Biochemist: The target is RelE, an addiction module toxin from Actinopolyspora: MGRYFLRWGDVAEDAYKKLPGTQQRAVDKRMAQLAENPKDGSSYDPTTDRWTTTADSGSIMIVFALHDNTLRITILRLV

The starting binder is an antibody Fv: VH: QVQLVQSGAEVKKPGSSVKVSCKASGGSFRRSAIGWVRQAPGQGLEWMGVIAIIYDVTDYPQRFQGRVTITADESTATAYMELRSLRSDDTAVYYCARALSDLNTPPTFAYWGQGTLVTVSS VL: DIQMTQSPSSLSASVGDRVTITCRASDMIDNDLNWYQHKPGEAPKLLIYSTSKLHTGVPSRFSGSGSGTDFTLTINNLQPEDFATYYCQQRYTNPLSFGGGTKVEIK

Backbone model:
Amino acid sequence: MGRYFLRWGDVAEDAYKKLPGTQQRAVDKRMAQLAENPKDGSSYDPTTDRWTTTADSGSIMIVFALHDNTLRITILRLV
Amino acid sequence: QVQLVQSGAEVKKPGSSVKVSCKASGGSFRRSAIGWVRQAPGQGLEWMGVIAIIYDVTDYPQRFQGRVTITADESTATAYMELRSLRSDDTAVYYCARALSDLNTPPTFAYWGQGTLVTVSS
Amino acid sequence: DIQMTQSPSSLSASVGDRVTITCRASDMIDNDLNWYQHKPGEAPKLLIYSTSKLHTGVPSRFSGSGSGTDFTLTINNLQPEDFATYYCQQRYTNPLSFGGGTKVEIK
């Protein structure tokens, strides 16, 4: 099975661009892990069909959609 | 201005390997995805794989899995594609291409290198 | 894997014509479809991404439409520089795939 493709929504990408470089690198590291195994270290909310995970020792929350059938991850928000 | 410059044409024998380079300038190399696409004579375009440099993540179509390796060297802003166990039907022009968006891994190939002809002949 | 079927494989047209090229995906790809122009001896060029968005510098005579599985590239007022081969490409899932191409020839 190949790696998951990462797709960034505009809102999430804009938020990423405003992060300090150290936080960007922490997010980058977490994205690489998600691409390999998106469910590991992530929580699922069945009411929204959304996943969450964290980066930078919990200071950044990452909200994403997971499409297992097509091996896709859509990054929706950084909080 | 994003620019991709590839290494020169090569003539190879069956069973050998080829490694084509793709030197990038303009924009952030670390924040890019570099894909490789080839076109054999009389054929259409064929995707060979991609590296998302920011994440150090590679992906290849199953038909090339095990034969192709795509790497990047941030210190020289250069991506590489190595194709092993060459056959005569690997004769093609090989293009590198940079994605439109730095963060997305499924690429839209916005910027292209000039192409590298690889000829595999006995 | 998602197969991309282009039609026609080739067509002949005159300067000033309106040409239409179609691309069909074997499964839903939403709007994740790109169009490229390729001339012999040159690198491919991105024309349209996300089905209908023109890449920087692409003339407005090019347009894209469609959704789901059926997509169309339209060239209005065909110019001499538009004689080329055109490829669609899905970016919805791995492996990425191109259509077989449509060669647009003079006359």
């Amino acid at each position: 099975m190949g790696r998951y493709f990462l797709r960034w929504g505009d809102v999430a990408e804009d938020a990423y661009k405003k992060l300090p470089g150290t936080q960007q690198r922490a997010v980058d590291k977490r994205m690489a892990q998600l691409a390999e195994n998106p469910k590991d270290g992530s929580s699922y909310d069945p009411t929204t069909d959304r996943w969450t995970t964290t980066a930078d020792s919990g200071s950044i929350m990452i909200v994403f959609a997971l499409h297992d059938n097509t091996l896709r991850i859509t990054i929706l928000r950084l909080v | 201005q994003v620019q991709l410059v590839q290494s020169g044409a090569e003539v190879k024998k069956p069973g050998s390997s080829v490694k084509v380079s793709c030197k990038a300038s303009g924009g952030s190399f670390r924040r890019s995805a570099i894909g490789w696409v080839r076109q054999a004579p009389g054929q259409g375009l064929e995707w060979m794989g991609v590296i998302a440099i920011i994440y150090d993540v590679t992906d290849y179509p199953q038909r090339f899995q095990g034969r192709v390796t795509i790497t990047a060297d941030e210190s020289t802003a250069t991506a590489y594609m190595e194709l092993r166990s060459l056959r005569s039907d690997d004769t093609a022009v090989y293009y590198c291409a940079r994605a439109l968006s730095d963060l997305n891994t499924p690429p839209t190939f916005a910027y292209w290198g000039q192409g590298t002809l690889v000829t595999v002949s006995s | 894997d998602i197969q991309m079927t282009q039609s026609p494989s080739s067509l002949s047209a005159s300067v000033g014509d309106r040409v239409t090229i179609t691309c069909r995906a074997s499964d839903m790809i939403d709007n994740d479809l790109n169009w490229y122009q390729h001339k012999p001896g040159e690198a491919p060029k991105l024309l349209i991404y996300s089905t209908s968005k023109l890449h920087t510098g692409v003339p407005s005579r090019f347009s894209g439409s469609g959704s789901g599985t059926d997509f169309t590239l339209t060239i209005n007022n065909l110019q001499p520089e538009d004689f080329a081969t055109y490829y669609c490409q899905q970016r919805y899932t791995n492996p990425l795939s191109f259509g077989g191409g449509t060669k647009v020839e003079i006359k």

Where do they meet?

Structural biologist: Along target strand residues F5 to W8 and R72, helical residues including E13, Y16, Q24 and D28, and nearby loops. H: and L: mark the antibody's heavy and light chains, each numbered sequentially, and target residues have no prefix. All structures and binding effects here are computed and await experimental testing. Each design is compared with the parent, the best so far.

Biochemist: In CDR-H3, H:N104 touches R7 and hydrogen-bonds to the W8 backbone, H:T105 pairs with the L6 backbone, and H:P106 rests against F5. With H:N104S+H:T105F+H:P106V, is predicted binding stronger or weaker?

Structural biologist: Much weaker. No reliable complex emerges, so I can only suspect that the loop loses its fit to the strand.

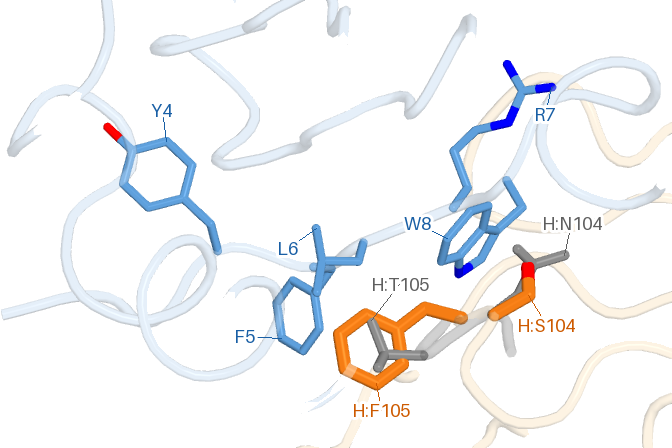
H:T105F and H:N104S near target Y4 to W8, with old side chains gray, new ones orange and target residues blue. Here and below, any dashes link polar atoms that lie close in one sampled model; the text counts only contacts that most of the models share.

Biochemist: What does H:T105I+H:P106L, at those L6 and F5 contacts, do to predicted affinity?

Structural biologist: Lowers it sharply, again without a trustworthy pose. Keeping H:N104 is not enough.

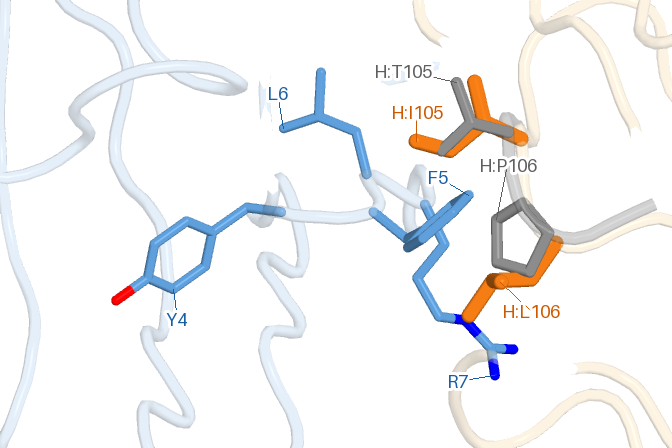
H:T105I and H:P106L near target Y4 to R7.

Biochemist: H:L103 lies against W8, E13 and Y16, next to H:N104 and its W8 bond. Which way does H:L103H+H:N104S shift modelled affinity?

Structural biologist: Downward. The pose is uncertain, though losing a hydrophobic side chain beside two aromatics could contribute.

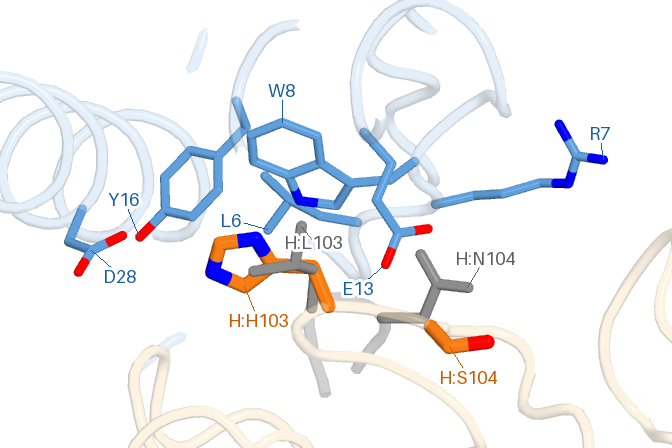
H:L103H and H:N104S near target R7, W8, E13 and Y16.

Biochemist: H:I54 touches D28, while in CDR-L3, L:R91 sits near R7 and L:N94 meets F5. Would H:I54V+L:R91Y+L:N94P make a poorer predicted binder?

Structural biologist: No, a far better one, and the new parent. H:V54 still touches D28, L:Y91 lies against R7 and bonds to it through its backbone, and L:P94 contacts F5 and L71. Relief of repulsion between the arginines plausibly helps, but no mutation is isolated.

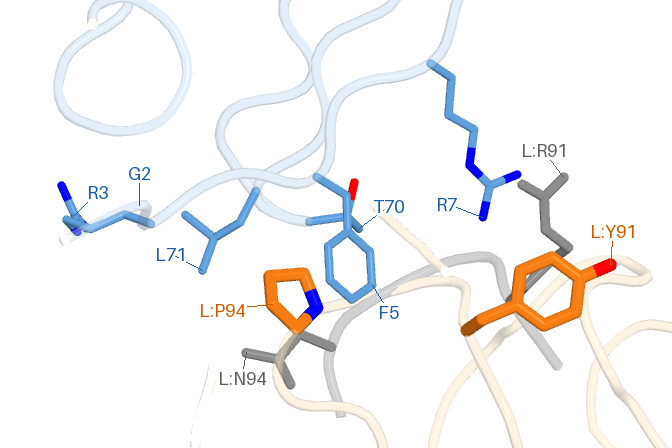
L:N94P and L:R91Y near target F5, R7, T70 and L71.

Biochemist: H:A110 has no lasting contact, and L:Y91 now meets R7. Is H:A110G+L:Y91D predicted to bind more strongly or weakly?

Structural biologist: More strongly, so it becomes the parent. L:D91 keeps the backbone bond and adds a salt bridge to R7, which also gains bonds from the H:T105 and H:P106 backbones. Charge pairing is a likely reason, though H:G110 may matter without touching the target.

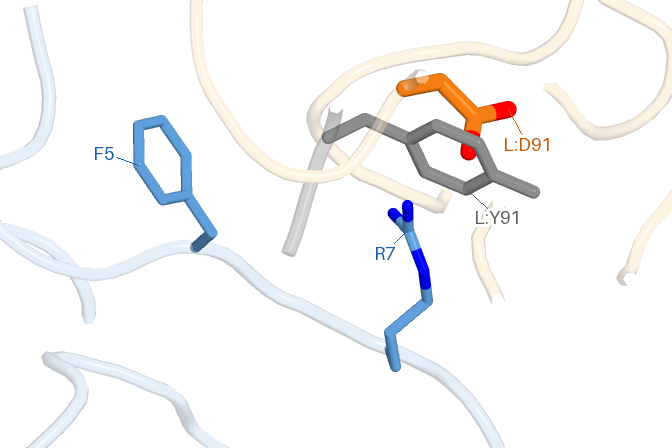
L:Y91D near target F5 and R7.

Biochemist: H:V54 contacts D28, and H:P106 contacts F5 and R7. What does H:V54L+H:P106V do to computed affinity?

Structural biologist: Lowers it greatly. Those contacts survive, but the pose moves. Perhaps proline's rigid ring holds the loop in shape.

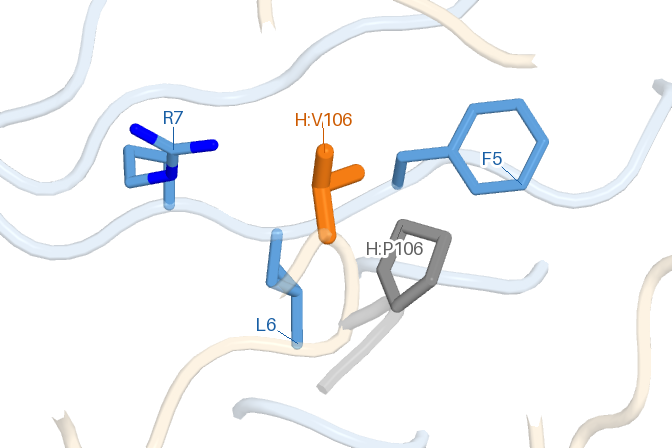
H:P106V near target F5, L6 and R7.

Biochemist: Take those positions plus L:D32, which forms a salt bridge from CDR-L1 to R7. Where does H:V54Y+H:P106E+L:D32Y send predicted affinity?

Structural biologist: Far downward. H:Y54 still meets D28 and H:E106 pairs with R7, but L:Y32 offers R7 and R72 no charge, and the binder shifts. The new salt bridge apparently cannot offset the other changes.

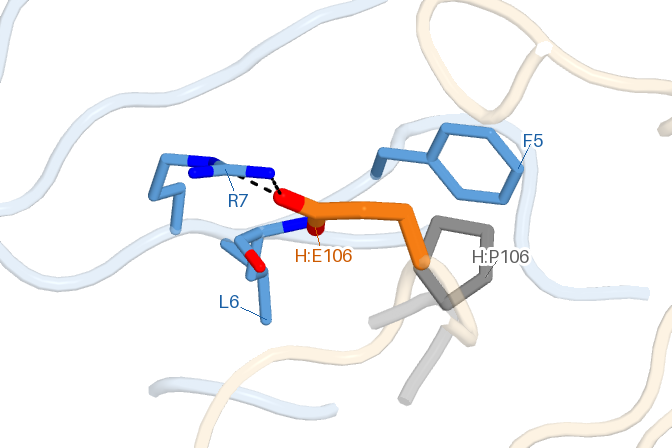
H:P106E near target F5, L6 and R7.

Biochemist: H:V57 touches M1, and H:N104 holds R7 and the W8 backbone. Would H:V57A+H:N104V give a poorer binder in the model?

Structural biologist: Yes. H:A57 still reaches M1, while H:V104 touches W8 without bonding to it. Valine has no side-chain amide, which probably costs something here.

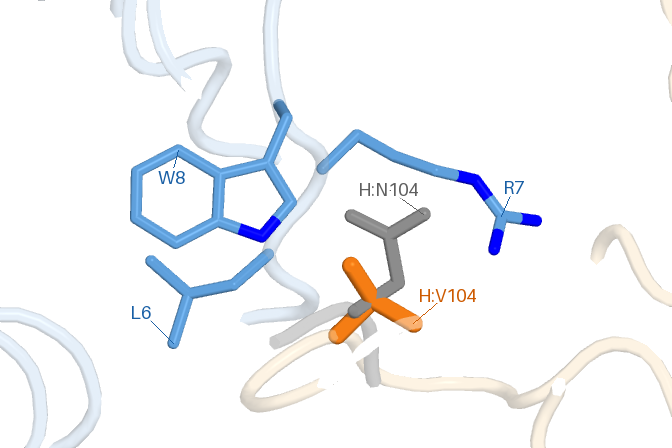
H:N104V near target L6, R7 and W8.

Biochemist: H:P106 and L:D32 both engage R7. With H:P106E+L:D32I, do you expect stronger or weaker binding?

Structural biologist: Much weaker. H:E106 again pairs with R7, but L:I32 only grazes it, and the H:T105 backbone lets go of it. An acid near R7 seems to need the right placement.

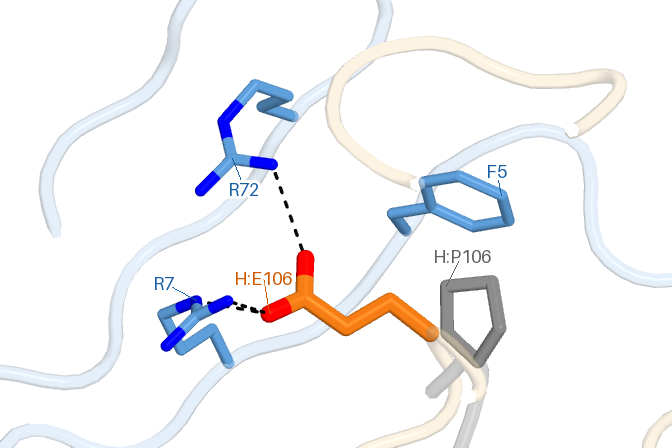
H:P106E near target F5, R7 and R72.

Biochemist: Add H:T105, bonded to L6 and R7, to those positions. What does H:T105E+H:P106R+L:D32Q do to predicted affinity?

Structural biologist: Lowers it steeply. H:E105 gains a salt bridge to R3, H:R106 keeps F5, and L:Q32 bonds to R72. However, R7 loses two backbone bonds and an acidic partner, which may outweigh the gains.

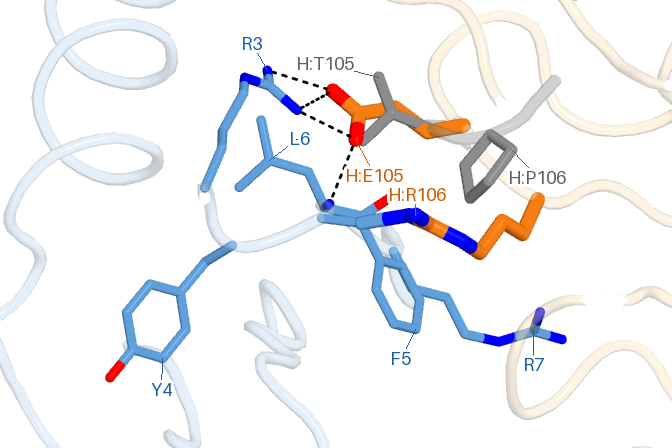
H:T105E and H:P106R near target R3 to R7.

Biochemist: In CDR-H1, H:R30 pairs with D28 beside R25, while H:L103 meets W8, E13 and Y16. Which way does H:R30K+H:L103E move computed affinity?

Structural biologist: Far down, with no dependable pose. Glutamate could be repelled by E13 and suit the aromatics poorly, but that is conjecture.

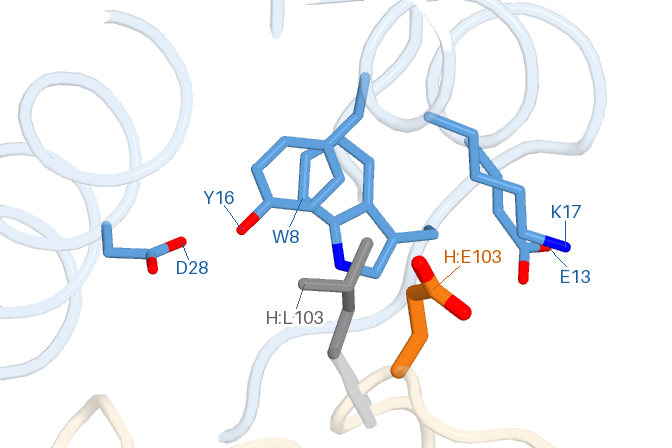
H:L103E near target W8, E13 and Y16.

Biochemist: H:D102 makes no persistent contact, and L:T93 just brushes F5 and R72. Would H:D102P+L:T93M be a poorer predicted binder?

Structural biologist: No, a better one, which becomes the parent. L:M93 settles against F5, and the H:L103 backbone gains a bond to W8. Methionine may cover the aromatic ring better, while H:P102, still without steady contact, may stiffen the loop.

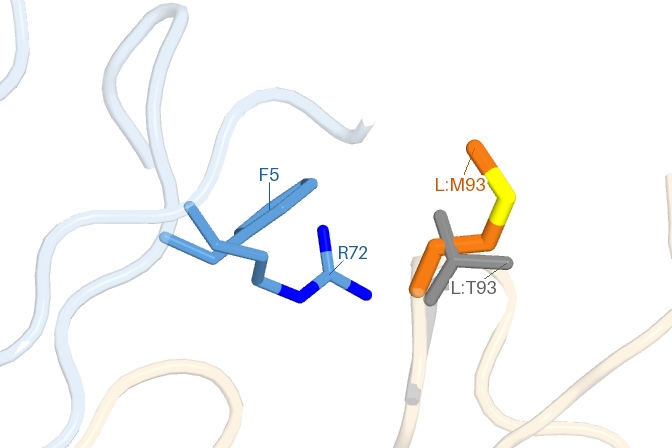
L:T93M near target F5 and R72.

Biochemist: H:P107 touches M1, and L:D32 pairs with R7. Is H:P107S+L:D32N modelled as stronger or weaker?

Structural biologist: Much weaker. H:S107 leaves M1, and L:N32 makes only a hydrogen bond to R7. Asparagine is close to aspartate in shape, so charge may matter, but the lost proline could too.

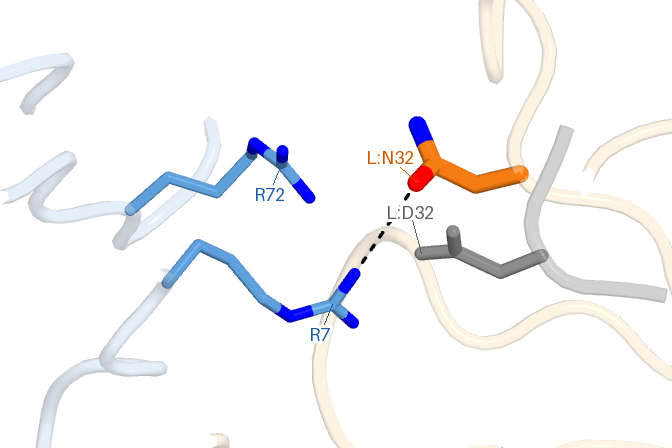
L:D32N near target R7 and R72.

Biochemist: H:R30 pairs with D28, and H:R31 touches Y16 and bonds to Q24. What does H:R30L+H:R31Y do to expected affinity?

Structural biologist: Lowers it. H:Y31 preserves its predecessor's contacts, whereas H:L30 scarcely reaches R25. The missing D28 salt bridge is the likelier cause.

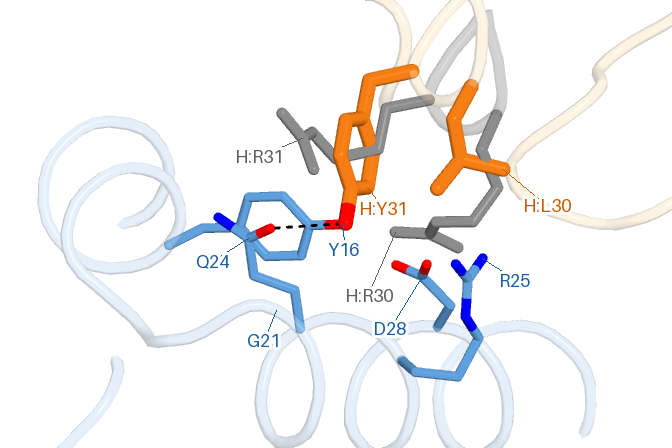
H:R31Y and H:R30L near target Y16, Q24, R25 and D28.

Biochemist: In CDR-H2, H:Y55 contacts L6, D28 and M31 and bonds to W8, while H:T105 bonds to L6 and R7. Where does H:Y55I+H:T105I take predicted affinity?

Structural biologist: Sharply downward. H:I55 reaches only A32, and H:I105 keeps its backbone pairing with L6 but loses the other bonds. Both hydroxyls are gone, and hydrophobic contact seems a poor substitute.

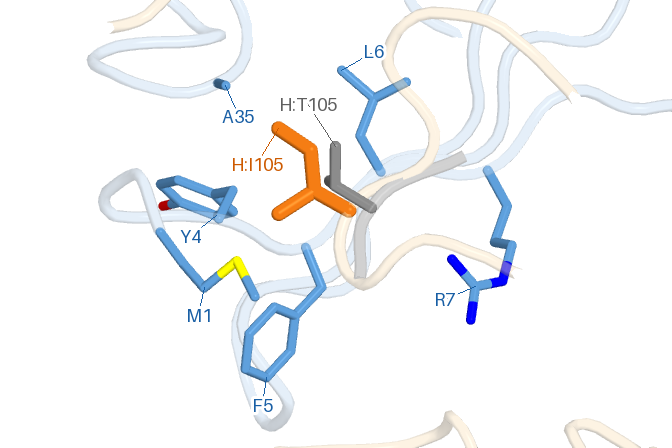
H:T105I near target M1, F5, L6 and R7.

Biochemist: H:V50 skims M1, H:P106 and L:P94 touch M1 and F5, and H:P106 also bonds to R7. Would H:V50A+H:P106N+L:P94I make a poorer computed binder?

Structural biologist: Yes, far poorer. H:N106 and L:I94 retain F5, but all three positions lose M1, and the R7 bond goes. The prolines may shape this part of the interface.

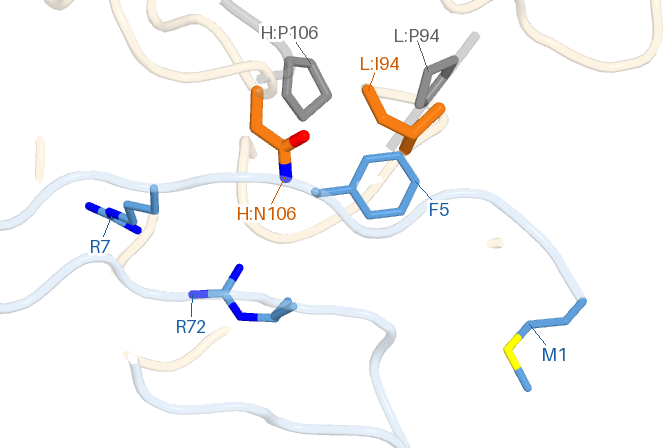
H:P106N and L:P94I near target M1, F5, R7 and R72.

Biochemist: H:R31 meets Y16 and Q24, H:D59 bonds to the M1 backbone, and H:L103 meets W8, E13 and Y16. With H:R31V+H:D59E+H:L103M, is predicted binding stronger or weaker?

Structural biologist: Neither; it is comparable, and the parent stays. H:V31 keeps only Y16, H:E59 just grazes R3, and H:M103 preserves leucine's contacts. The lost bonds look dispensable, unless opposing effects cancel.

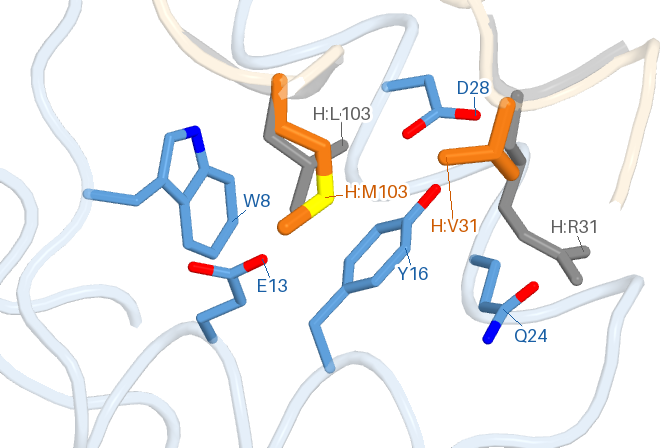
H:L103M and H:R31V near target W8, E13, Y16 and Q24.

Biochemist: Which design is best overall?

Structural biologist: The one carrying H:I54V+H:D102P+H:A110G+L:R91D+L:T93M+L:N94P, predicted to bind far better than the start, with a confidently modelled interface: VH: QVQLVQSGAEVKKPGSSVKVSCKASGGSFRRSAIGWVRQAPGQGLEWMGVIAIVYDVTDYPQRFQGRVTITADESTATAYMELRSLRSDDTAVYYCARALSPLNTPPTFGYWGQGTLVTVSS VL: DIQMTQSPSSLSASVGDRVTITCRASDMIDNDLNWYQHKPGEAPKLLIYSTSKLHTGVPSRFSGSGSGTDFTLTINNLQPEDFATYYCQQDYMPPLSFGGGTKVEIK

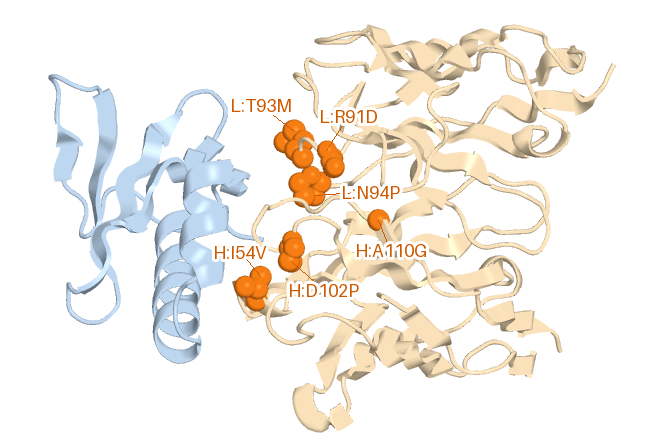
The final complex, with the target pale blue, the binder pale orange and side chains that differ from the start as orange spheres.

Biochemist: What does this target want from a binder?

Structural biologist: The predictions favor a CDR-H3 that hydrogen-bonds along L6 to W8, using the amide of H:N104 and the hydroxyl of H:T105, followed by prolines at H:106 and H:107. Around R7 they favor aspartate at L:32 and L:91, although L:D91 shows only its backbone bond in the final model. F5 suits nonpolar partners such as L:M93 and L:P94, and the W8 and Y16 patch suits leucine or methionine at H:103. On the helical side, they favor H:R30 opposite D28 and the ring and hydroxyl of H:Y55, while H:31 and H:59 appear more tolerant.

They argue against a positive charge at L:91, a neutral L:32, histidine or glutamate at H:103, and replacing H:T105 or H:P106. Because the mutations all come in groups, each single-position preference remains an inference.